# Nanobody substitutions against non-specific lipid-transfer protein-like 1

The target was non-specific lipid-transfer protein-like 1 from Caenorhabditis elegans.

Target sequence: MAFKSDVIFEEIKERIATDKEMVKKVGTSFRMTIAGADGKTKVWTIDAKSDTPYVGDDSSRPVEIEINIKDSDFIAIAAGKMKPDQAFMQGKMKLKGNIAKAMKLRTILDPKMLKAKL

Starting nanobody, numbered sequentially: QVQLVESGGGVVQPGRSLRLSCAASGFTSIDRIDGWYRQAPGKQRELVASIVADTGETNYADSVKGRFTISRDNSKNTMYLQMNSLKPEDTAVYYCATLYSDRGVLRRYWGQGTQVTVSS

Computed backbone of the complex, before any changes:
Amino acid sequence: MAFKSDVIFEEIKERIATDKEMVKKVGTSFRMTIAGADGKTKVWTIDAKSDTPYVGDDSSRPVEIEINIKDSDFIAIAAGKMKPDQAFMQGKMKLKGNIAKAMKLRTILDPKMLKAKL
Amino acid sequence: QVQLVESGGGVVQPGRSLRLSCAASGFTSIDRIDGWYRQAPGKQRELVASIVADTGETNYADSVKGRFTISRDNSKNTMYLQMNSLKPEDTAVYYCATLYSDRGVLRRYWGQGTQVTVSS
């Protein structure tokens, strides 16, 4: 099952690997569970906290923040059509963990960097 | 026991201003997002403005951008909605809400609502 968000996560993976200032600014770790239109899910881990930053499918890595979001809503954020704080307030993102750290999604899902990959 | 109490609603003429207040009690953490929603008769409740309590970052619905301002007074654990240049279409019940992490679990709380009516 192909998720539209896959290309965005691959871009985040490249940016995490090459942009040390972004990693430092983010400074936390996420497990992102993406729900497809058919109800199936895909899980990504984004670790910008440890000494070895990582983006991938290794769910054994501990994370500080757990997010559940539909593929379509994730894309809306990456396209700049919706801000992460709006998504939280409207119930489009489920969160387990600290809200202030979760807002680092603004840095990770910056439409200035990601919109072209859609 | 988290409680949110709105005040400041009323009847005003078009072009005038109102300031809504929302006093929060039962928690003091700033790890939360505060917001104002409104619901006009026969319409769905819509998010009007939000503010991340920790950082002060705000977001607004397009229909109120430039006219409404959300703010917080952390010393009073109170949020505000300054509503300028009010229009008849701003008529609605306004609800404050907070979304905060309680021991890692996200919880949403609502106030009782306050009526804002803009008419000549």
């Amino acid at each position: 099952m192909a998720f539209k968000s896959d290309v965005i996560f691959e871009e985040i993976k490249e940016r995490i690997a090459t942009d040390k200032e972004m990693v430092k600014k983010v400074g936390t770790s996420f497990r992102m569970t993406i729900a497809g239109a058919d109800g199936k899910t895909k899980v990504w881990t984004i670790d910008a906290k440890s000494d070895t930053p990582y983006v991938g499918d290794d769910s054994s890595r501990p994370v500080e923040i757990e997010i559940n979001i539909k593929d379509s809503d994730f894309i809306a954020i990456a396209a700049g059509k919706m801000k992460p704080d709006q998504a939280f307030m409207q119930g489009k993102m489920k969160l387990k963990g600290n809200i202030a750290k979760a807002m680092k999604l603004r840095t990770i899902l910056d439409p200035k960097m990601l919109k072209a990959k859609l | 026991q988290v409680q949110l109490v709105e005040s400041g609603g009323g009847v005003v003429q078009p072009g005038r201003s109102l300031r809504l207040s929302c006093a929060a009690s039962g928690f003091t953490s700033i790890d939360r997002i505060d917001g104002w929603y409104r619901q006009a008769p026969g319409k769905q409740r819509e998010l009007v403005a939000s503010i991340v309590a920790d950082t002060g970052e705000t977001n607004y619905a397009d229909s109120v951008k430039g006219r409404f301002t959300i703010s917080r007074d952390n010393s009073k654990n109170t949020m505000y909605l300054q509503m300028n240049s009010l229009k008849p279409e701003d008529t609605a019940v306004y609800y404050c809400a907070t979304l905060y992490s309680d021991r890692g679990v996200l919880r949403r709380y609502w106030g009782q609502g306050t009526q804002v009516t803009v008419s000549s």

All structures were computed models, and all binding outcomes were predicted from them rather than measured.

## D31→N/E57→L/S101→V

With D31→N/E57→L/S101→V, predicted binding stayed about level with the start. In CDR1, D31 had hydrogen-bonded to target N98 and the backbone of I99 and A100, whereas asparagine bonded to the target backbone at G97 and I99. In CDR2, L57 traded a salt bridge with target R106 for packing against M103 and R106. In CDR3, V101 still touched target I99 but lacked serine's hydroxyl for bonding to the G97 backbone.

New packing may have offset lost polar contacts, though the individual effects could not be separated. The starting nanobody remained the incumbent.

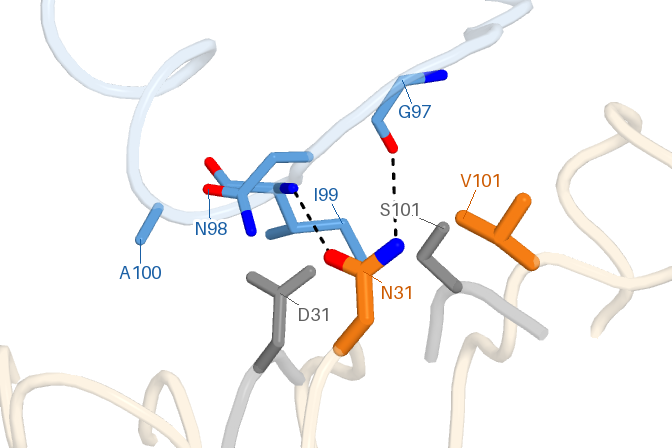
D31→N and S101→V are shown with old side chains in gray, new ones in orange, and target G97, N98, I99 and A100 in blue. In every panel, a dashed line is a polar contact in that particular model; the text follows the consensus of the predictions, so the two can differ.

## V52→I

Altering the binder by V52→I tightened its predicted grip slightly. This CDR2 residue lay against M103, on a target helix, both before and after. Isoleucine's extra carbon probably filled the space beside the nonpolar methionine a little better. This design became the incumbent.

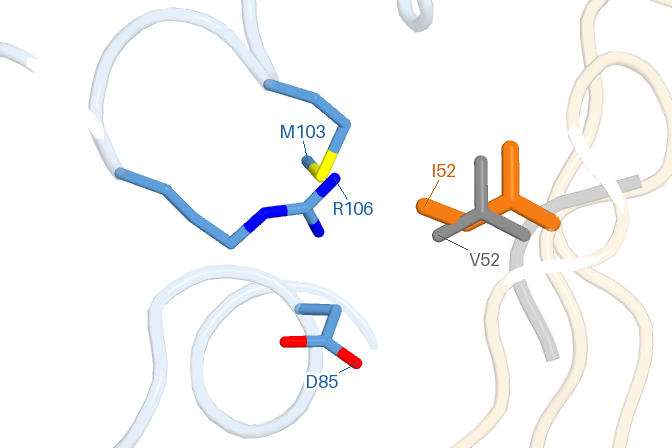
V52→I is shown with target D85, M103 and R106.

## T55→I/S101→N/G104→N

Incorporating T55→I/S101→N/G104→N raised predicted affinity. In CDR2, I55 grazed target A100, where threonine had made no stable contact. N101 preserved serine's hydrogen bond to the target G97 backbone and its packing with I99. Farther along CDR3, G104 had bonded to target G97 through its main chain; N104 also bonded to that backbone and added packing against target K96.

Elsewhere, binder S50 gained a hydrogen bond to target R106, while binder D31 lost its bond to target A100. Broader coverage of the target plausibly helped, but no single substitution could be credited. All three were carried forward.

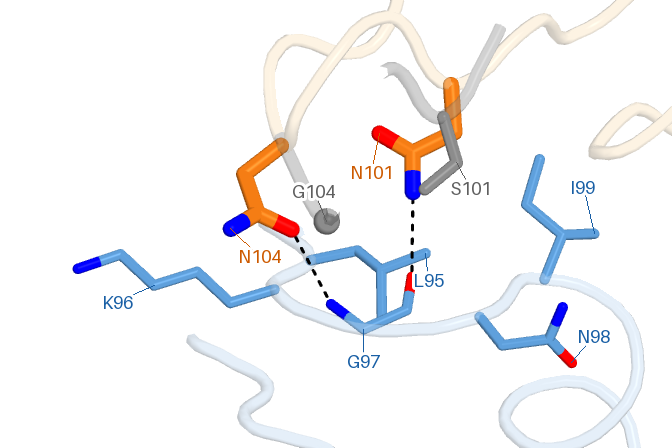
G104→N and S101→N are shown with target L95, K96, G97, N98 and I99.

## R32→Y

For R32→Y, the prediction was that binding fell sharply. Both arginine and tyrosine merely brushed target I99, so the direct contacts of this CDR1 position did not explain the drop. However, binder I33 lost its packing with target M103, and binder S50 its hydrogen bond to target D85. The ring, or the lost charge, may have changed how the binder sat. The incumbent kept R32.

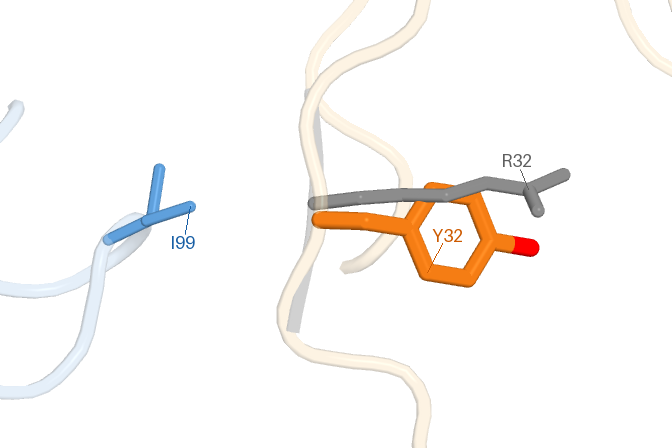
R32→Y is shown with target I99.

## I52→V/L106→Q/R108→P

Under I52→V/L106→Q/R108→P, computed binding moved in neither direction to any clear degree. V52 retained isoleucine's contacts with target A100 and M103. In CDR3, Q106 gave up leucine's contact with target F88 but stayed against L95 and hydrogen-bonded to its backbone. P108 kept arginine's packing with target M89 without the bond to the F88 backbone.

Returning to valine undid a small earlier gain, which might have masked a benefit from the CDR3 pair. The incumbent was unchanged.

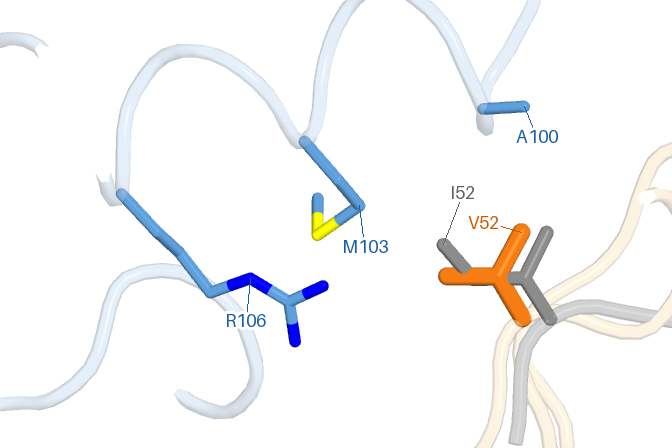
I52→V is shown with target A100, M103 and R106.

## D31→H/R32→M

Changing the binder by D31→H/R32→M greatly loosened its modelled grip. In the incumbent, D31 had hydrogen-bonded to target N98 and the I99 backbone, with R32 only skimming I99. The new design could not be placed reliably on the target, leaving no new contacts to interpret. Removing two adjacent charges and introducing a ring may have disrupted CDR1, but neither substitution could be blamed alone. Both were discarded.

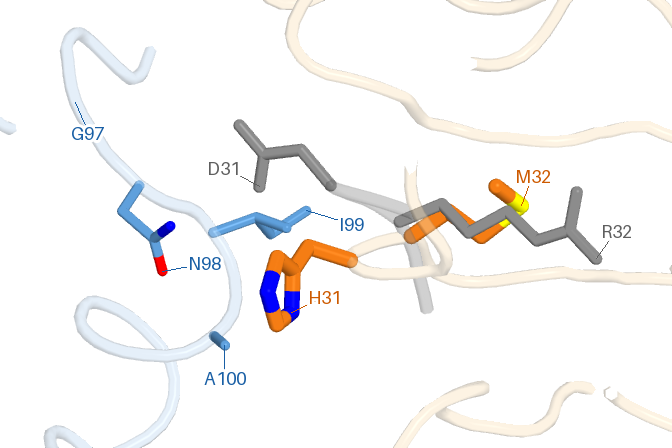
D31→H/R32→M is shown with target G97, N98, I99 and A100.

## R108→L

Introducing R108→L reduced expected affinity. Arginine had lain against target M89 and hydrogen-bonded to the backbone of F88. Leucine's side chain could not form that bond and scarcely reached M89, suggesting that hydrophobicity alone did not ensure a fit against this helix. Binder S50 also lost its bond to target R106. The incumbent stood.

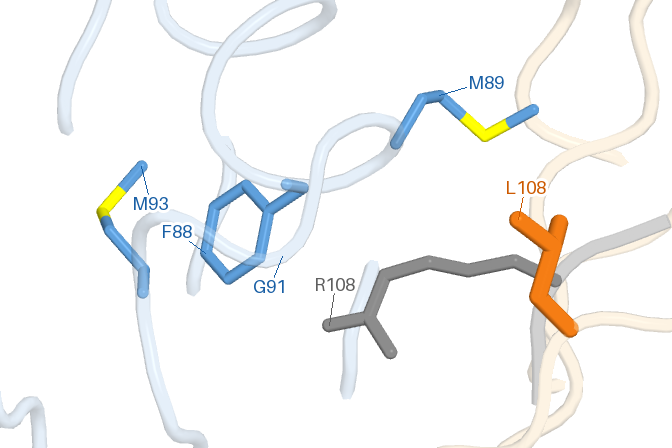
R108→L is shown with target F88, M89, G91 and M93.

## R108→W

The call for R108→W was a steep fall in predicted binding. Tryptophan lost the bond to target F88, yet packed against M89 and bonded to its backbone, so the local contacts did not account for so large a penalty. Distant contacts also shifted, with binder S50 and N59 losing interactions with target R106. Accommodating the bulky indole may have displaced the binder. The design was set aside.

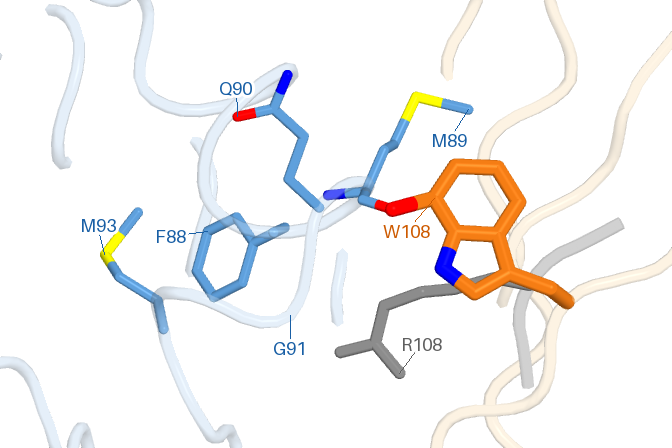
R108→W is shown with target F88, M89, Q90, G91 and M93.

## I52→Y

With I52→Y, predicted binding went sharply downward. Isoleucine had nestled against target A100 and M103, whereas the tyrosine design gave no trustworthy binding geometry. Since valine and isoleucine had both been accommodated, the likeliest reading was that a phenol ring was too large for this spot. The incumbent kept I52.

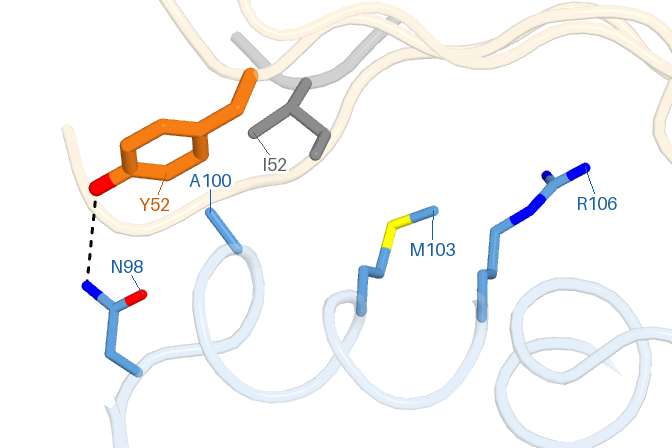
I52→Y is shown with target N98, A100, M103 and R106.

## D31→N

Altered by D31→N alone, the binder had a far weaker predicted grip. Asparagine kept the hydrogen bond to the target I99 backbone but only packed against N98, which now bonded to binder D54. Binder Y37 lost contact with target M89, and binder L47 and S50 lost their interactions with target D85.

The two side chains being similar in size, the carboxylate probably mattered for seating this incumbent. The same substitution had appeared in the first design without a net penalty, so its cost was either offset there or dependent on background. D31 stayed.

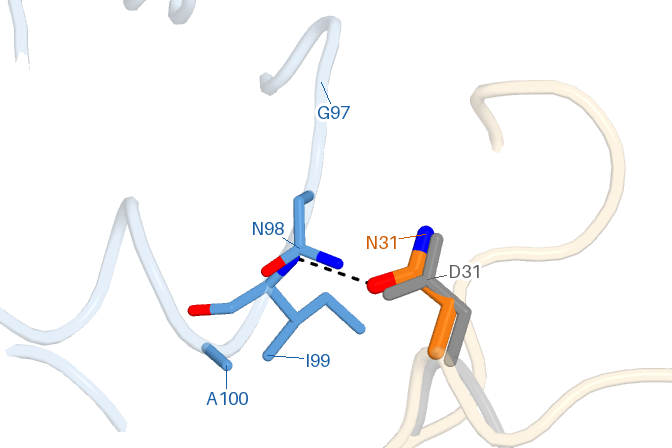
D31→N is shown with target G97, N98, I99 and A100.

## R108→P

Incorporating R108→P by itself boosted computed affinity slightly. Proline remained against target M89 and gave up the hydrogen bond to the F88 backbone, with no contact changes elsewhere. That bond was therefore dispensable, and its loss alone could not explain the leucine and tryptophan results. Proline's compact ring may have preserved the packing while stiffening CDR3. This design became the incumbent.

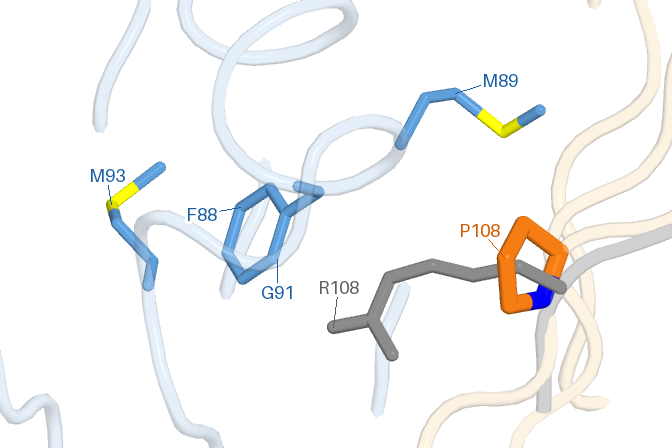
R108→P is shown with target F88, M89, G91 and M93.

## E57→D

For E57→D, predicted binding was essentially flat. Aspartate, one methylene shorter, lost the salt bridge to target R106 and found no lasting partner. As the first design had also lost this bridge without net harm, it probably contributed little, as is common for charge pairs competing with water. The incumbent retained E57.

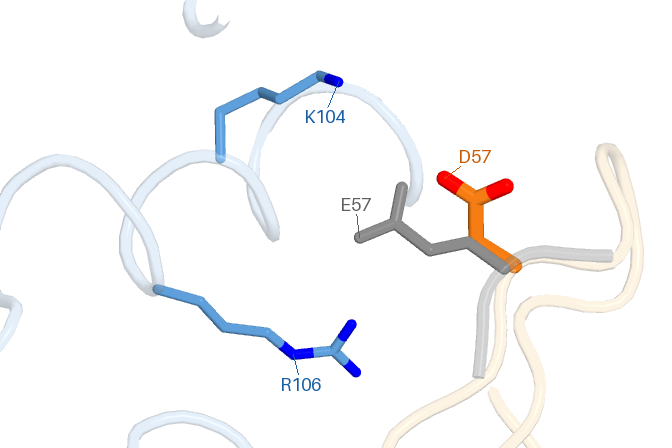
E57→D is shown with target K104 and R106.

## Y100→L/L106→Q

Y100→L/L106→Q moved predicted binding upward. Binder position 100, in CDR3, made no persistent target contact with either side chain. L106 had packed against target F88, L95 and I99; glutamine kept the L95 contact and added a hydrogen bond to its backbone.

An amide suits the available backbone groups of a strand, which may explain the gain. However, L106→Q was never tested alone, and L100 could have acted through loop shape. The gain came despite binder D31 losing its bond to target N98. Both substitutions joined the incumbent.

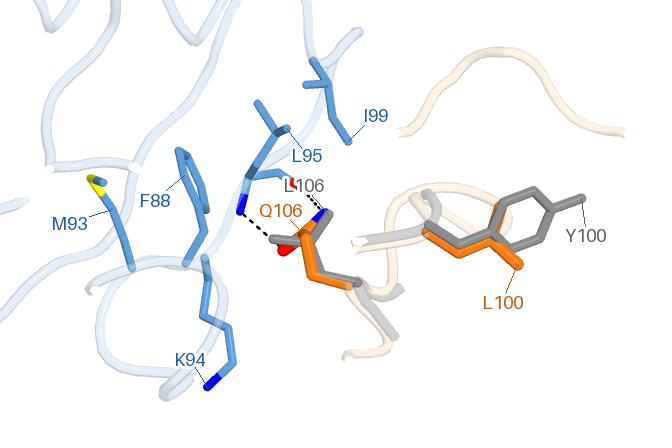
L106→Q and Y100→L are shown with target F88, M93, K94, L95 and I99.

## N101→M

Changing the binder by N101→M left its predicted grip about as it was. Methionine lost the hydrogen bond to the target G97 backbone, kept contact with I99 and reached L95. Binder Q106 meanwhile exchanged its packing with target L95 for bonds to the backbone of F88 and M93. These gains and losses seemed to balance, and the incumbent kept N101.

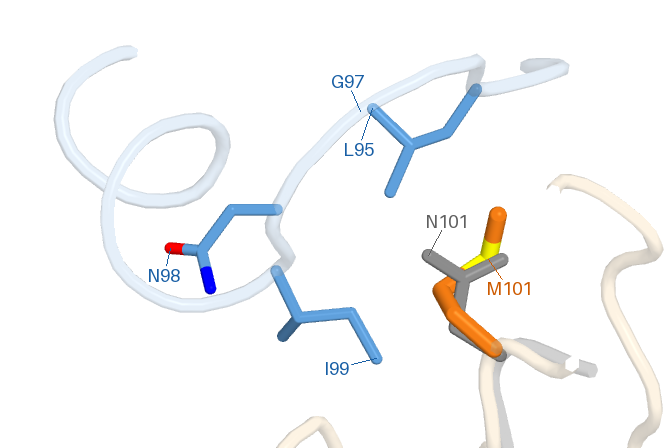
N101→M is shown with target L95, G97, N98 and I99.

## V52→I/T55→I/Y100→L/S101→N/G104→N/L106→Q/R108→P

The best design overall carried these seven substitutions. It was predicted to bind far better than the starting nanobody, and its interface was modelled with confidence.

Final sequence: QVQLVESGGGVVQPGRSLRLSCAASGFTSIDRIDGWYRQAPGKQRELVASIIADIGETNYADSVKGRFTISRDNSKNTMYLQMNSLKPEDTAVYYCATLLNDRNVQRPYWGQGTQVTVSS

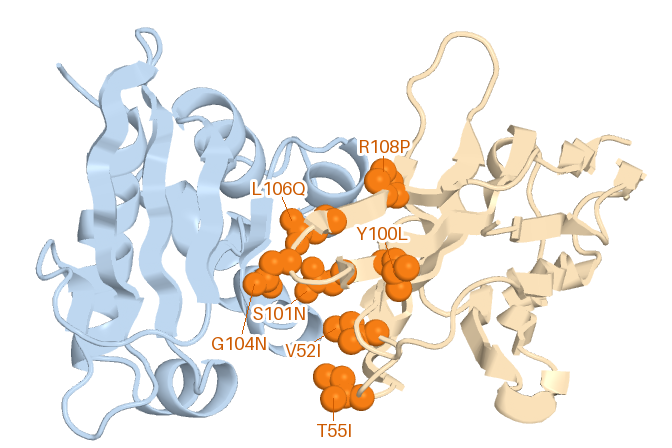
The final complex is shown with the target in pale blue, the binder in pale orange, and side chains that differ from the start as orange spheres.

## What the predictions favored

Against the target helices, the predictions favored modestly sized nonpolar side chains: isoleucine at binder position 52 for target A100 and M103, and proline at 108 for target M89. Binder I33, Y37, L47, I55, L99 and W110 supplied further packing, while S50 hydrogen-bonded to target D85 and R106.

Along target L95 to I99, they favored polar groups able to bond to backbone. Aspartate at binder position 31 had the clearest support, whereas the amides at 101, 104 and 106 arrived only in combinations. Position 101 also tolerated methionine, and the salt bridge from 57 appeared optional.

The binder changes to avoid were large aromatics at 32, 52 or 108, leucine at 108, and replacing D31 without compensation. Even R32, which hardly met the target, was costly to change in these models.